The starting design was a 93-residue minibinder that laid its β-strands against the sheet of the target, a bacterial DUF4783 domain-containing protein. All structures and binding effects described here were computed, not measured.

Target sequence: MSTLLITFFSILLSFTTASAQQTPEQDVFVPIAKYIQSGDSEKLSAWFAPNLEMDILGTINVCSKTQAKQIIKEFFTNNSPKSFVIEHRSGKAPLKYAIGSLSAGGSKFRVTLFVKTQEDGNFIQQIRIEME

Starting binder sequence: NEELEEAKKFLKEIREELKTSEPSVKYYLFVRRDPEYGIAIIIVSRPGGKPLDAQLSEEFGKQFESRKITHEELKEFAEELEKYVEELEKKLQ

Predicted structure:
């Protein structure tokens, strides 16, 4: 009994030591891309920072999360997404970015996403959508 | 060290793009500065092409603004980047 407890405690210490390292990185762009492709402004906006820059077809706004949600909802309404493909992702925590191709409403758009890692999660700091 | 290697890689990739692309090609220069970390993210892209990017110092990045650029302007950017690479190499001596 005591030998088993000592062995289990040693394993637990090994796990806590490994846990002191940074947690394994998630590909934050997987869920973000899913919500862009589906046009889900509500779920996409959960990834927005409290304030972010929106550059939608050349109109630049520094927006609250709520304003940005409304802007992207209007964009998806006017340009119904068909597919979204991440063509390039780069950067490293805390500053990551991705560029993708969005087919929506019979047009193609280049989408640039900038994500910052903070203590409380990963949040979109900037979205740029432009005609391809 | 790490910045120098990234700057060299970026320069090499831009030069290869300039060598293989038509002179009429237009590019997007995207510059995002982050003063908190003292860095700038610089992305050079064109429709249908693979984006090229680097994370460099804010000091280098602050001389550029996000805008559309011509093939010739990308060549000028590459010249500025080369000067920066040379400056970084000099500091390591």
């Amino acid at each position: 009994m005591s030998t088993l407890l000592i062995t289990f405690f040693s394993i637990l210490l090994s796990f806590t030591t490994a846990s002191a390292q940074q947690t394994p990185e998630q590909d934050v762009f997987v869920p973000i891309a899913k919500y862009i492709q589906s046009g889900d402004s509500e779920k996409l906006s959960a990834w927005f920072a409290p304030n972010l820059e929106m550059d939608i077809l050349g109109t630049i706004n520094v927006c609250s999360k709520t304003q940005a949600k409304q802007i992207i909802k209007e964009f998806f309404t006017n340009n119904s997404p068909k597919s979204f493909v991440i063509e390039h992702r780069s950067g490293k925590a805390p500053l990551k970015y991705a560029i993708g191709s969005l087919s929506a409403g019979g047009s193609k758009f280049r989408v640039t996403l900038f994500v910052k890692t903070q203590e409380d999660g990963n949040f979109i700091q900037q979205i740029r959508i432009e005609m391809e | 060290n790490e910045e120098l290697e990234e700057a060299k890689k970026f320069l090499k990739e831009i030069r290869e793009e300039l060598k293989t692309s038509e002179p009429s090609v237009k590019y997007y220069l995207f510059v995002r500065r982050d003063p908190e970390y003292g860095i700038a993210i610089i992305i050079v892209s064109r429709p249908g092409g693979k984006p090229l990017d680097a994370q460099l110092s804010e000091e280098f990045g602050k001389q550029f603004e996000s805008r559309k650029i011509t093939h010739e302007e990308l060549k000028e950017f590459a010249e500025e980047l080369e000067k920066y690479v040379e400056e970084l190499e000099k500091k390591l001596q």

The binder's Phe30, Arg32, Ile39, Ile41 and Ile43 covered a surface that included the target's Leu95, Tyr97, Ile99, Phe114 and Gln126. On one flank, binder Asp34 and Glu36 formed salt bridges with target Lys116. On the other, binder Pro51 rested against target His88 and Ile99, and binder Asp53 hydrogen-bonded to His88, Ser90 and Tyr97. Each step was compared with the reference, the best design up to that point.

## Step 1: R46N

R46N was predicted to be strongly deleterious. The binder's loop residue Arg46 had made a backbone hydrogen bond to target Arg110, and with asparagine no reliable pose emerged. Asparagine has the same backbone groups, so the contacts alone did not explain the loss.

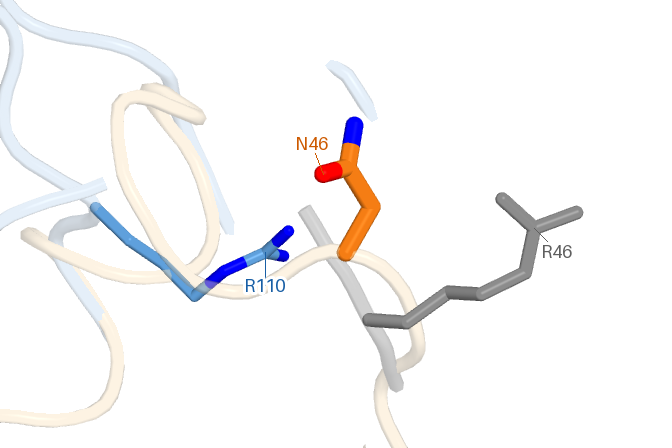
R46N near target Arg110, laid onto the earlier pose, with the old side chain gray, the new one orange and target residues blue. The close-ups each come from a single predicted structure, whose polar contacts are dashed; the text counts only contacts that most of the models share.

## Step 2: I41L

With I41L, computed binding went up, and the variant became the reference. On the binder's second strand, leucine kept isoleucine's contacts with target Tyr97 and Phe114 and also reached Leu95. Branching farther from the backbone probably suited this hydrophobic patch. Elsewhere, binder Ser45 gained a hydrogen bond to target Arg110, while binder Arg32 lost its bond to Gln126.

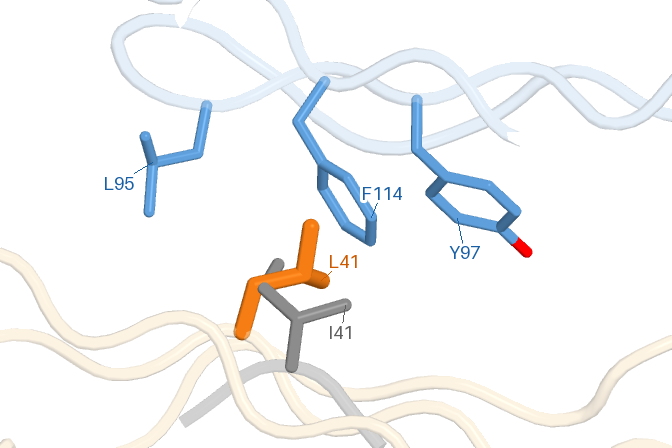
I41L beside target Leu95, Tyr97 and Phe114.

## Step 3: P51F

P51F made the modelled interaction much weaker. The binder's loop proline had leaned on target His88, and phenylalanine added Ile99 and Arg110, though binder Leu41 lost touch with Leu95. The extra contacts may not have made up for removing a proline that shaped the loop.

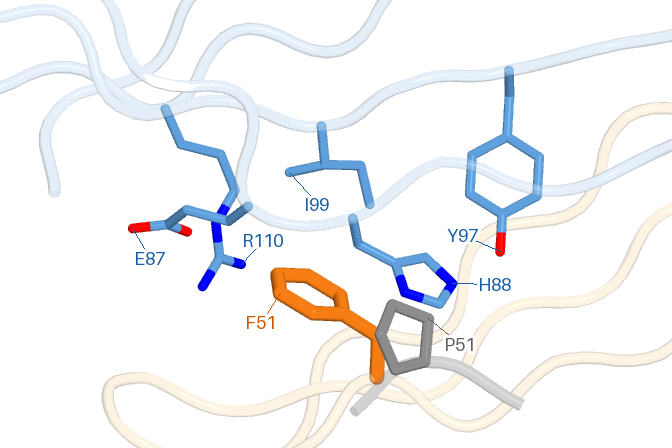
P51F with target His88, Tyr97, Ile99 and Arg110.

## Step 4: D53R

D53R gave a large predicted loss. Asp53, on the binder's third strand, had lain against target Tyr97 and hydrogen-bonded to it and to Ser90. The arginine variant could not be placed with confidence. A long, positive side chain was presumably a poor substitute for a short acceptor facing these hydroxyl groups.

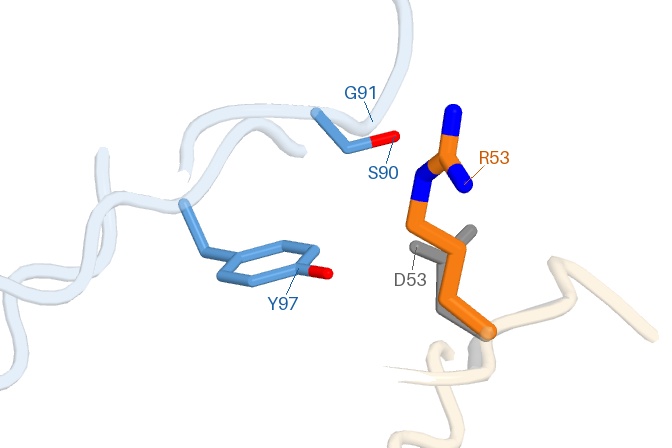
D53R laid onto the earlier pose, near target Ser90, Gly91 and Tyr97.

## Step 5: L41F

L41F was expected to hurt. Phenylalanine retained leucine's contacts with target Leu95, Tyr97 and Phe114 and added Gly91. However, binder Phe30 and Ile43 lost contact with target Phe114, and binder Ile39 with Pro94, suggesting that the bulkier ring held its neighbours away.

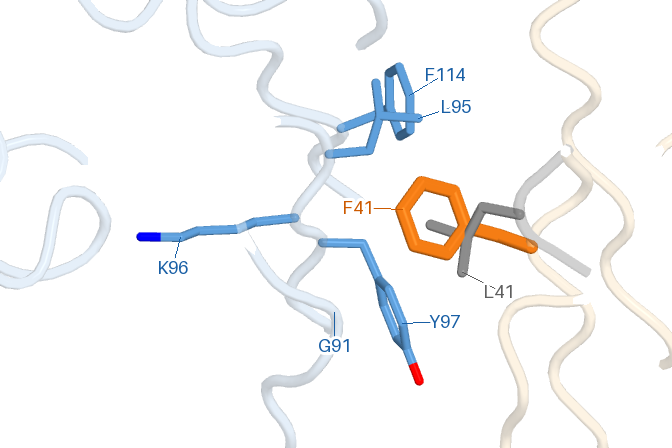
L41F among target Gly91, Leu95, Tyr97 and Phe114.

## Step 6: D53N

Computed binding went down with D53N. Asparagine still touched and hydrogen-bonded to target Tyr97, but aspartate's bond to Ser90 was gone. Since the side chains are similar in size, the charged carboxylate seemed to matter as well as the shape.

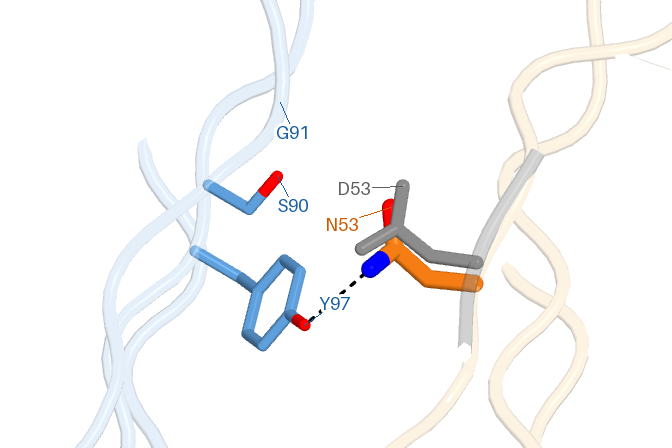
D53N next to target Ser90, Gly91 and Tyr97.

## Step 7: I43W/Q55D

I43W/Q55D was predicted to be highly deleterious. Binder Ile43, on the second strand, had sat against target Tyr97 and Phe114, and Gln55, on the third, against Lys92. The variant had no dependable pose. Tryptophan may have crowded the centre, but neither mutation was tested alone.

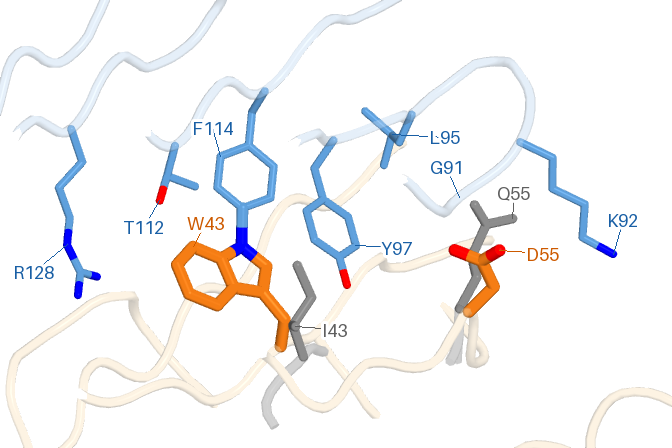
I43W/Q55D with target Lys92, Tyr97, Phe114 and nearby residues.

## Step 8: P51L

A large predicted loss followed P51L. Proline's contact with target His88 gave way to an uncertain placement of the binder. As with phenylalanine, a larger hydrophobic side chain apparently could not stand in for the ring that restrained this loop.

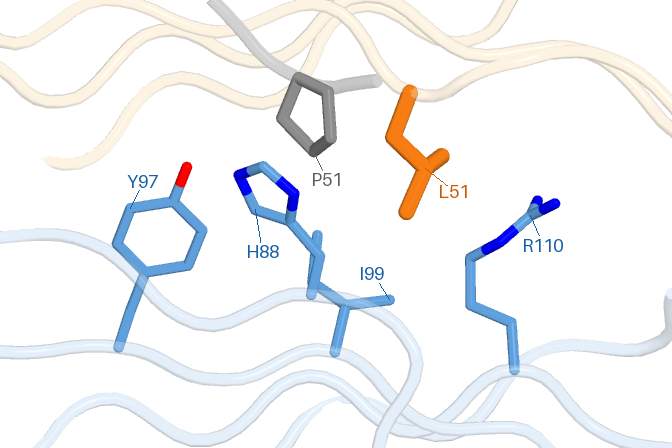
P51L near target His88, Tyr97, Ile99 and Arg110.

## Step 9: D53G

D53G sent computed binding sharply down. Glycine only grazed target Tyr97 and made none of aspartate's hydrogen bonds to Tyr97 or Ser90. It may also have loosened the binder's strand. Asparagine, which preserved part of this polar network, had cost less.

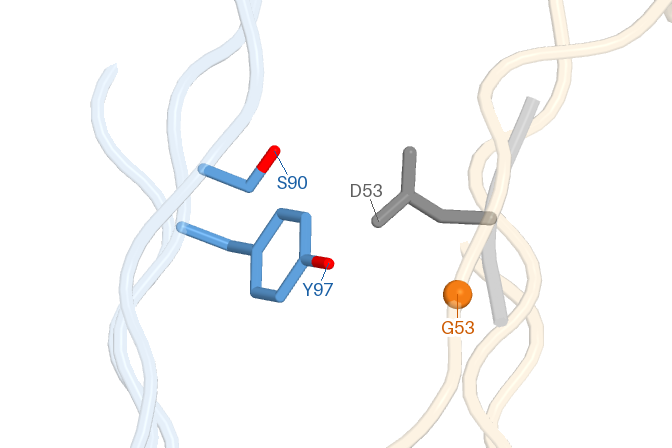
D53G opposite target Ser90 and Tyr97.

## Step 10: Y28M

Y28M was expected to help and was carried into the reference. On the binder's first strand, tyrosine had touched and hydrogen-bonded to target Arg128, whereas methionine kept only the packing. Binder Arg32 regained its bond to target Gln126, and binder Ser45 lost its bond to Arg110. A flexible side chain may have settled more easily here, though the contacts offered no clear explanation.

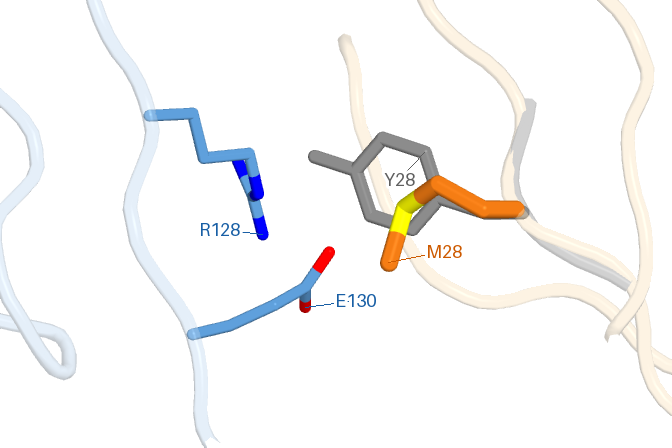
Y28M beside target Arg128 and Glu130.

## Step 11: P47K

The modelled interaction became far weaker with P47K. The binder's loop proline had just brushed target Arg110, and lysine found no lasting partner. At the other flank, binder Glu36 lost its salt bridge to target Lys116, and binder Ile39 left Pro94 and Leu95, while binder Ile42 and Arg46 made new contacts. The binder appeared to have shifted, perhaps through a looser loop or repulsion from Arg110.

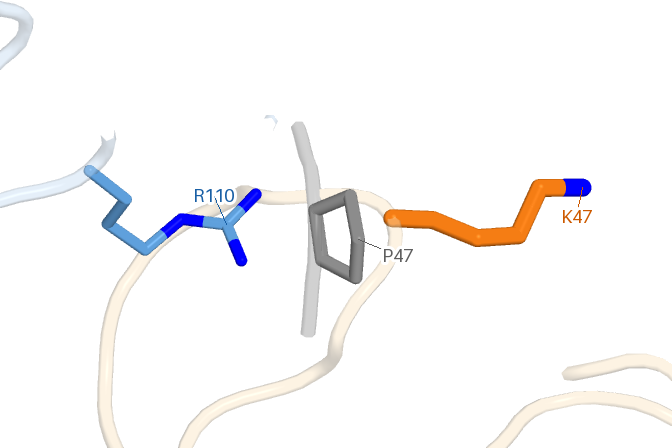
P47K near target Arg110.

## Step 12: R32Q

R32Q was predicted to be neutral, so the reference stayed as it was. On the binder's first strand, glutamine reproduced arginine's contact with target Phe114 and its hydrogen bond to Gln126, and also touched Leu95. The positive charge therefore seemed dispensable.

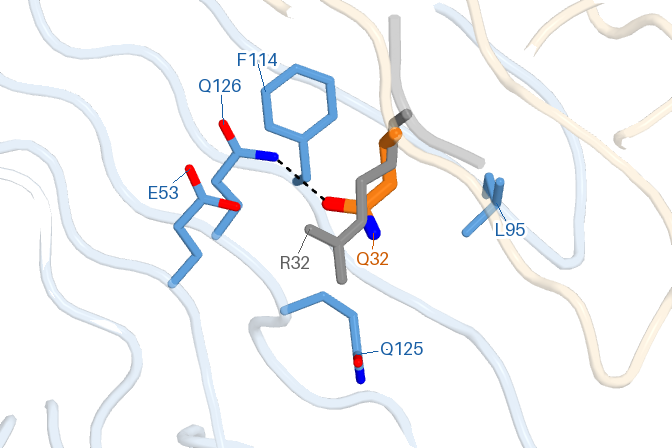
R32Q with target Leu95, Phe114, Gln125 and Gln126.

## Step 13: P51A

P51A was expected to hurt badly. Proline had nestled against target His88 and Ile99, and the alanine variant yielded no trustworthy pose. With small and large replacements all faring poorly, proline's backbone constraint was a likelier explanation than size alone.

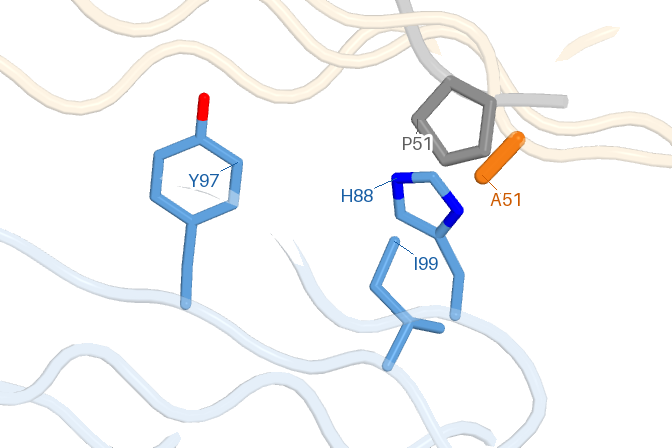
P51A near target His88, Tyr97 and Ile99.

## Step 14: E2D/Y37W

E2D/Y37W produced a large predicted loss. In the binder's first helix, Glu2 had made marginal contact with target Lys92, and aspartate had no stable contact. In the loop after the first strand, Tyr37 had lain against target Pro94 and Lys116, while tryptophan kept Pro94 but traded Lys116 for Leu95. This step alone could not divide the cost between the mutations.

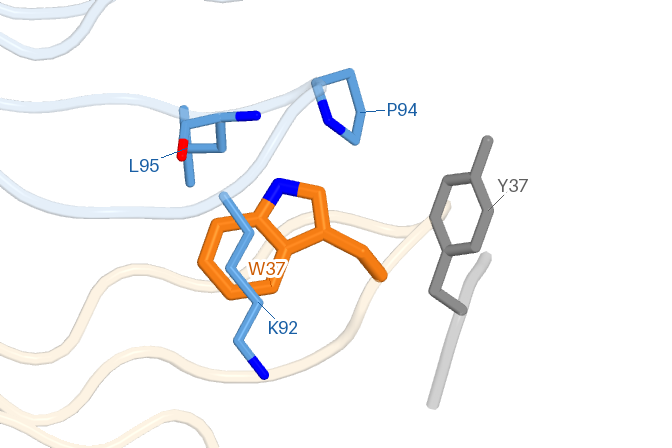
Y37W with target Lys92, Pro94 and Leu95, the old binder laid onto the new pose.

## Step 15: E2D

On its own, E2D was predicted to be deleterious. The shorter side chain again gave up the faint contact with target Lys92, and binder Phe30 lost contact with target Thr112. Aspartate's shorter reach or lower helix propensity might have been responsible. The loss was smaller than with E2D/Y37W, implying that Y37W had added a cost.

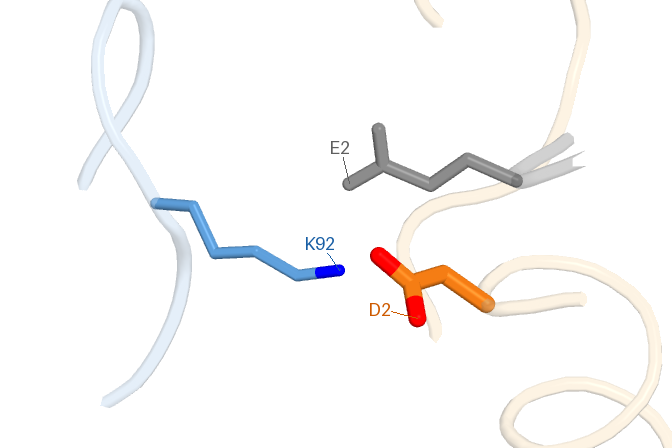
E2D near target Lys92.

## Step 16: S45Y

S45Y strengthened the modelled interaction and joined the reference. Serine, on the binder's second strand, had no persistent target contact at this stage. Tyrosine reached target Ile99 and Arg110 and hydrogen-bonded to the latter. Its ring probably covered unused surface while offering a polar tip suited to an arginine neighbour.

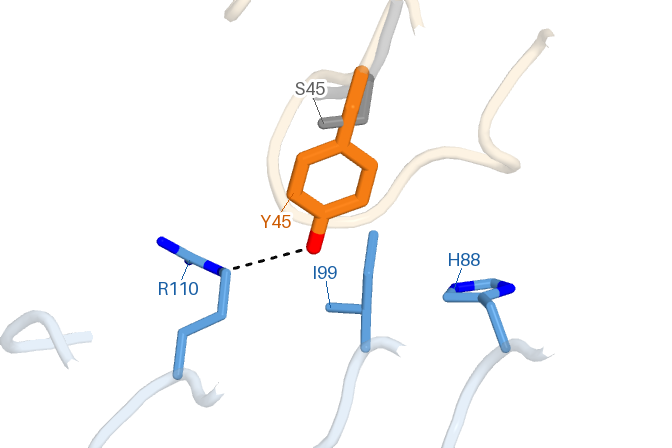
S45Y with target His88, Ile99 and Arg110.

## Step 17: R32Q/I43V

R32Q/I43V brought a predicted gain and became the reference. Binder Arg32 had by then touched only target Phe114, whereas glutamine also met Leu95 and Gln125 and hydrogen-bonded to Gln126. Valine kept isoleucine's contacts with target Tyr97 and Phe114. Binder Val31 gained a backbone hydrogen bond to Gln126, and binder Leu41 reached target Lys96, suggesting that the smaller side chains let the sheets settle closer. R32Q had been neutral on an earlier reference, but I43V was never isolated, so the gain could be credited only to the pair.

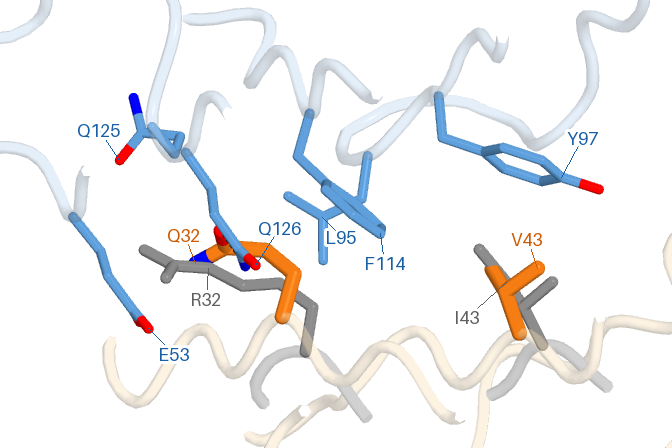
R32Q/I43V with target Leu95, Tyr97, Phe114, Gln125 and Gln126.

## The resulting design

The best design carried Y28M/R32Q/I41L/I43V/S45Y. Its interface was modelled with confidence, and its predicted binding was far better than that of the starting design.

Final binder sequence: NEELEEAKKFLKEIREELKTSEPSVKYMLFVQRDPEYGIALIVVYRPGGKPLDAQLSEEFGKQFESRKITHEELKEFAEELEKYVEELEKKLQ

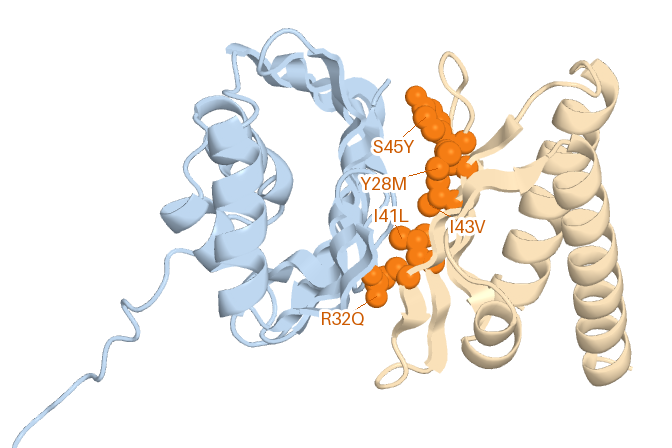
The final complex, with the target pale blue, the binder pale orange and side chains that differ from the start as orange spheres.

## What the target wants

The predictions favored modest aliphatic side chains over the target's Leu95, Tyr97 and Phe114: leucine at binder position 41 and valine at 43, the latter together with Gln32 facing target Gln126. Binder Phe30 and Ile39 bordered this core. Tyrosine at 45 extended it toward target Ile99 and Arg110, and methionine was preferred to tyrosine at 28, although it had no steady contact in the final model.

On the flanks, the models favored binder Asp53 for hydrogen bonds to target Ser90 and Tyr97, and a loop that kept Arg46, Pro47 and Pro51. Binder Asp34 and Glu36, never varied, paired with target Lys116, with binder Tyr37 alongside. The predictions argued against replacing either proline, removing the carboxylate at 53, shortening Glu2 and placing phenylalanine at 41. Tryptophan at 37 or 43 also looked unfavorable, though each was seen only alongside another mutation.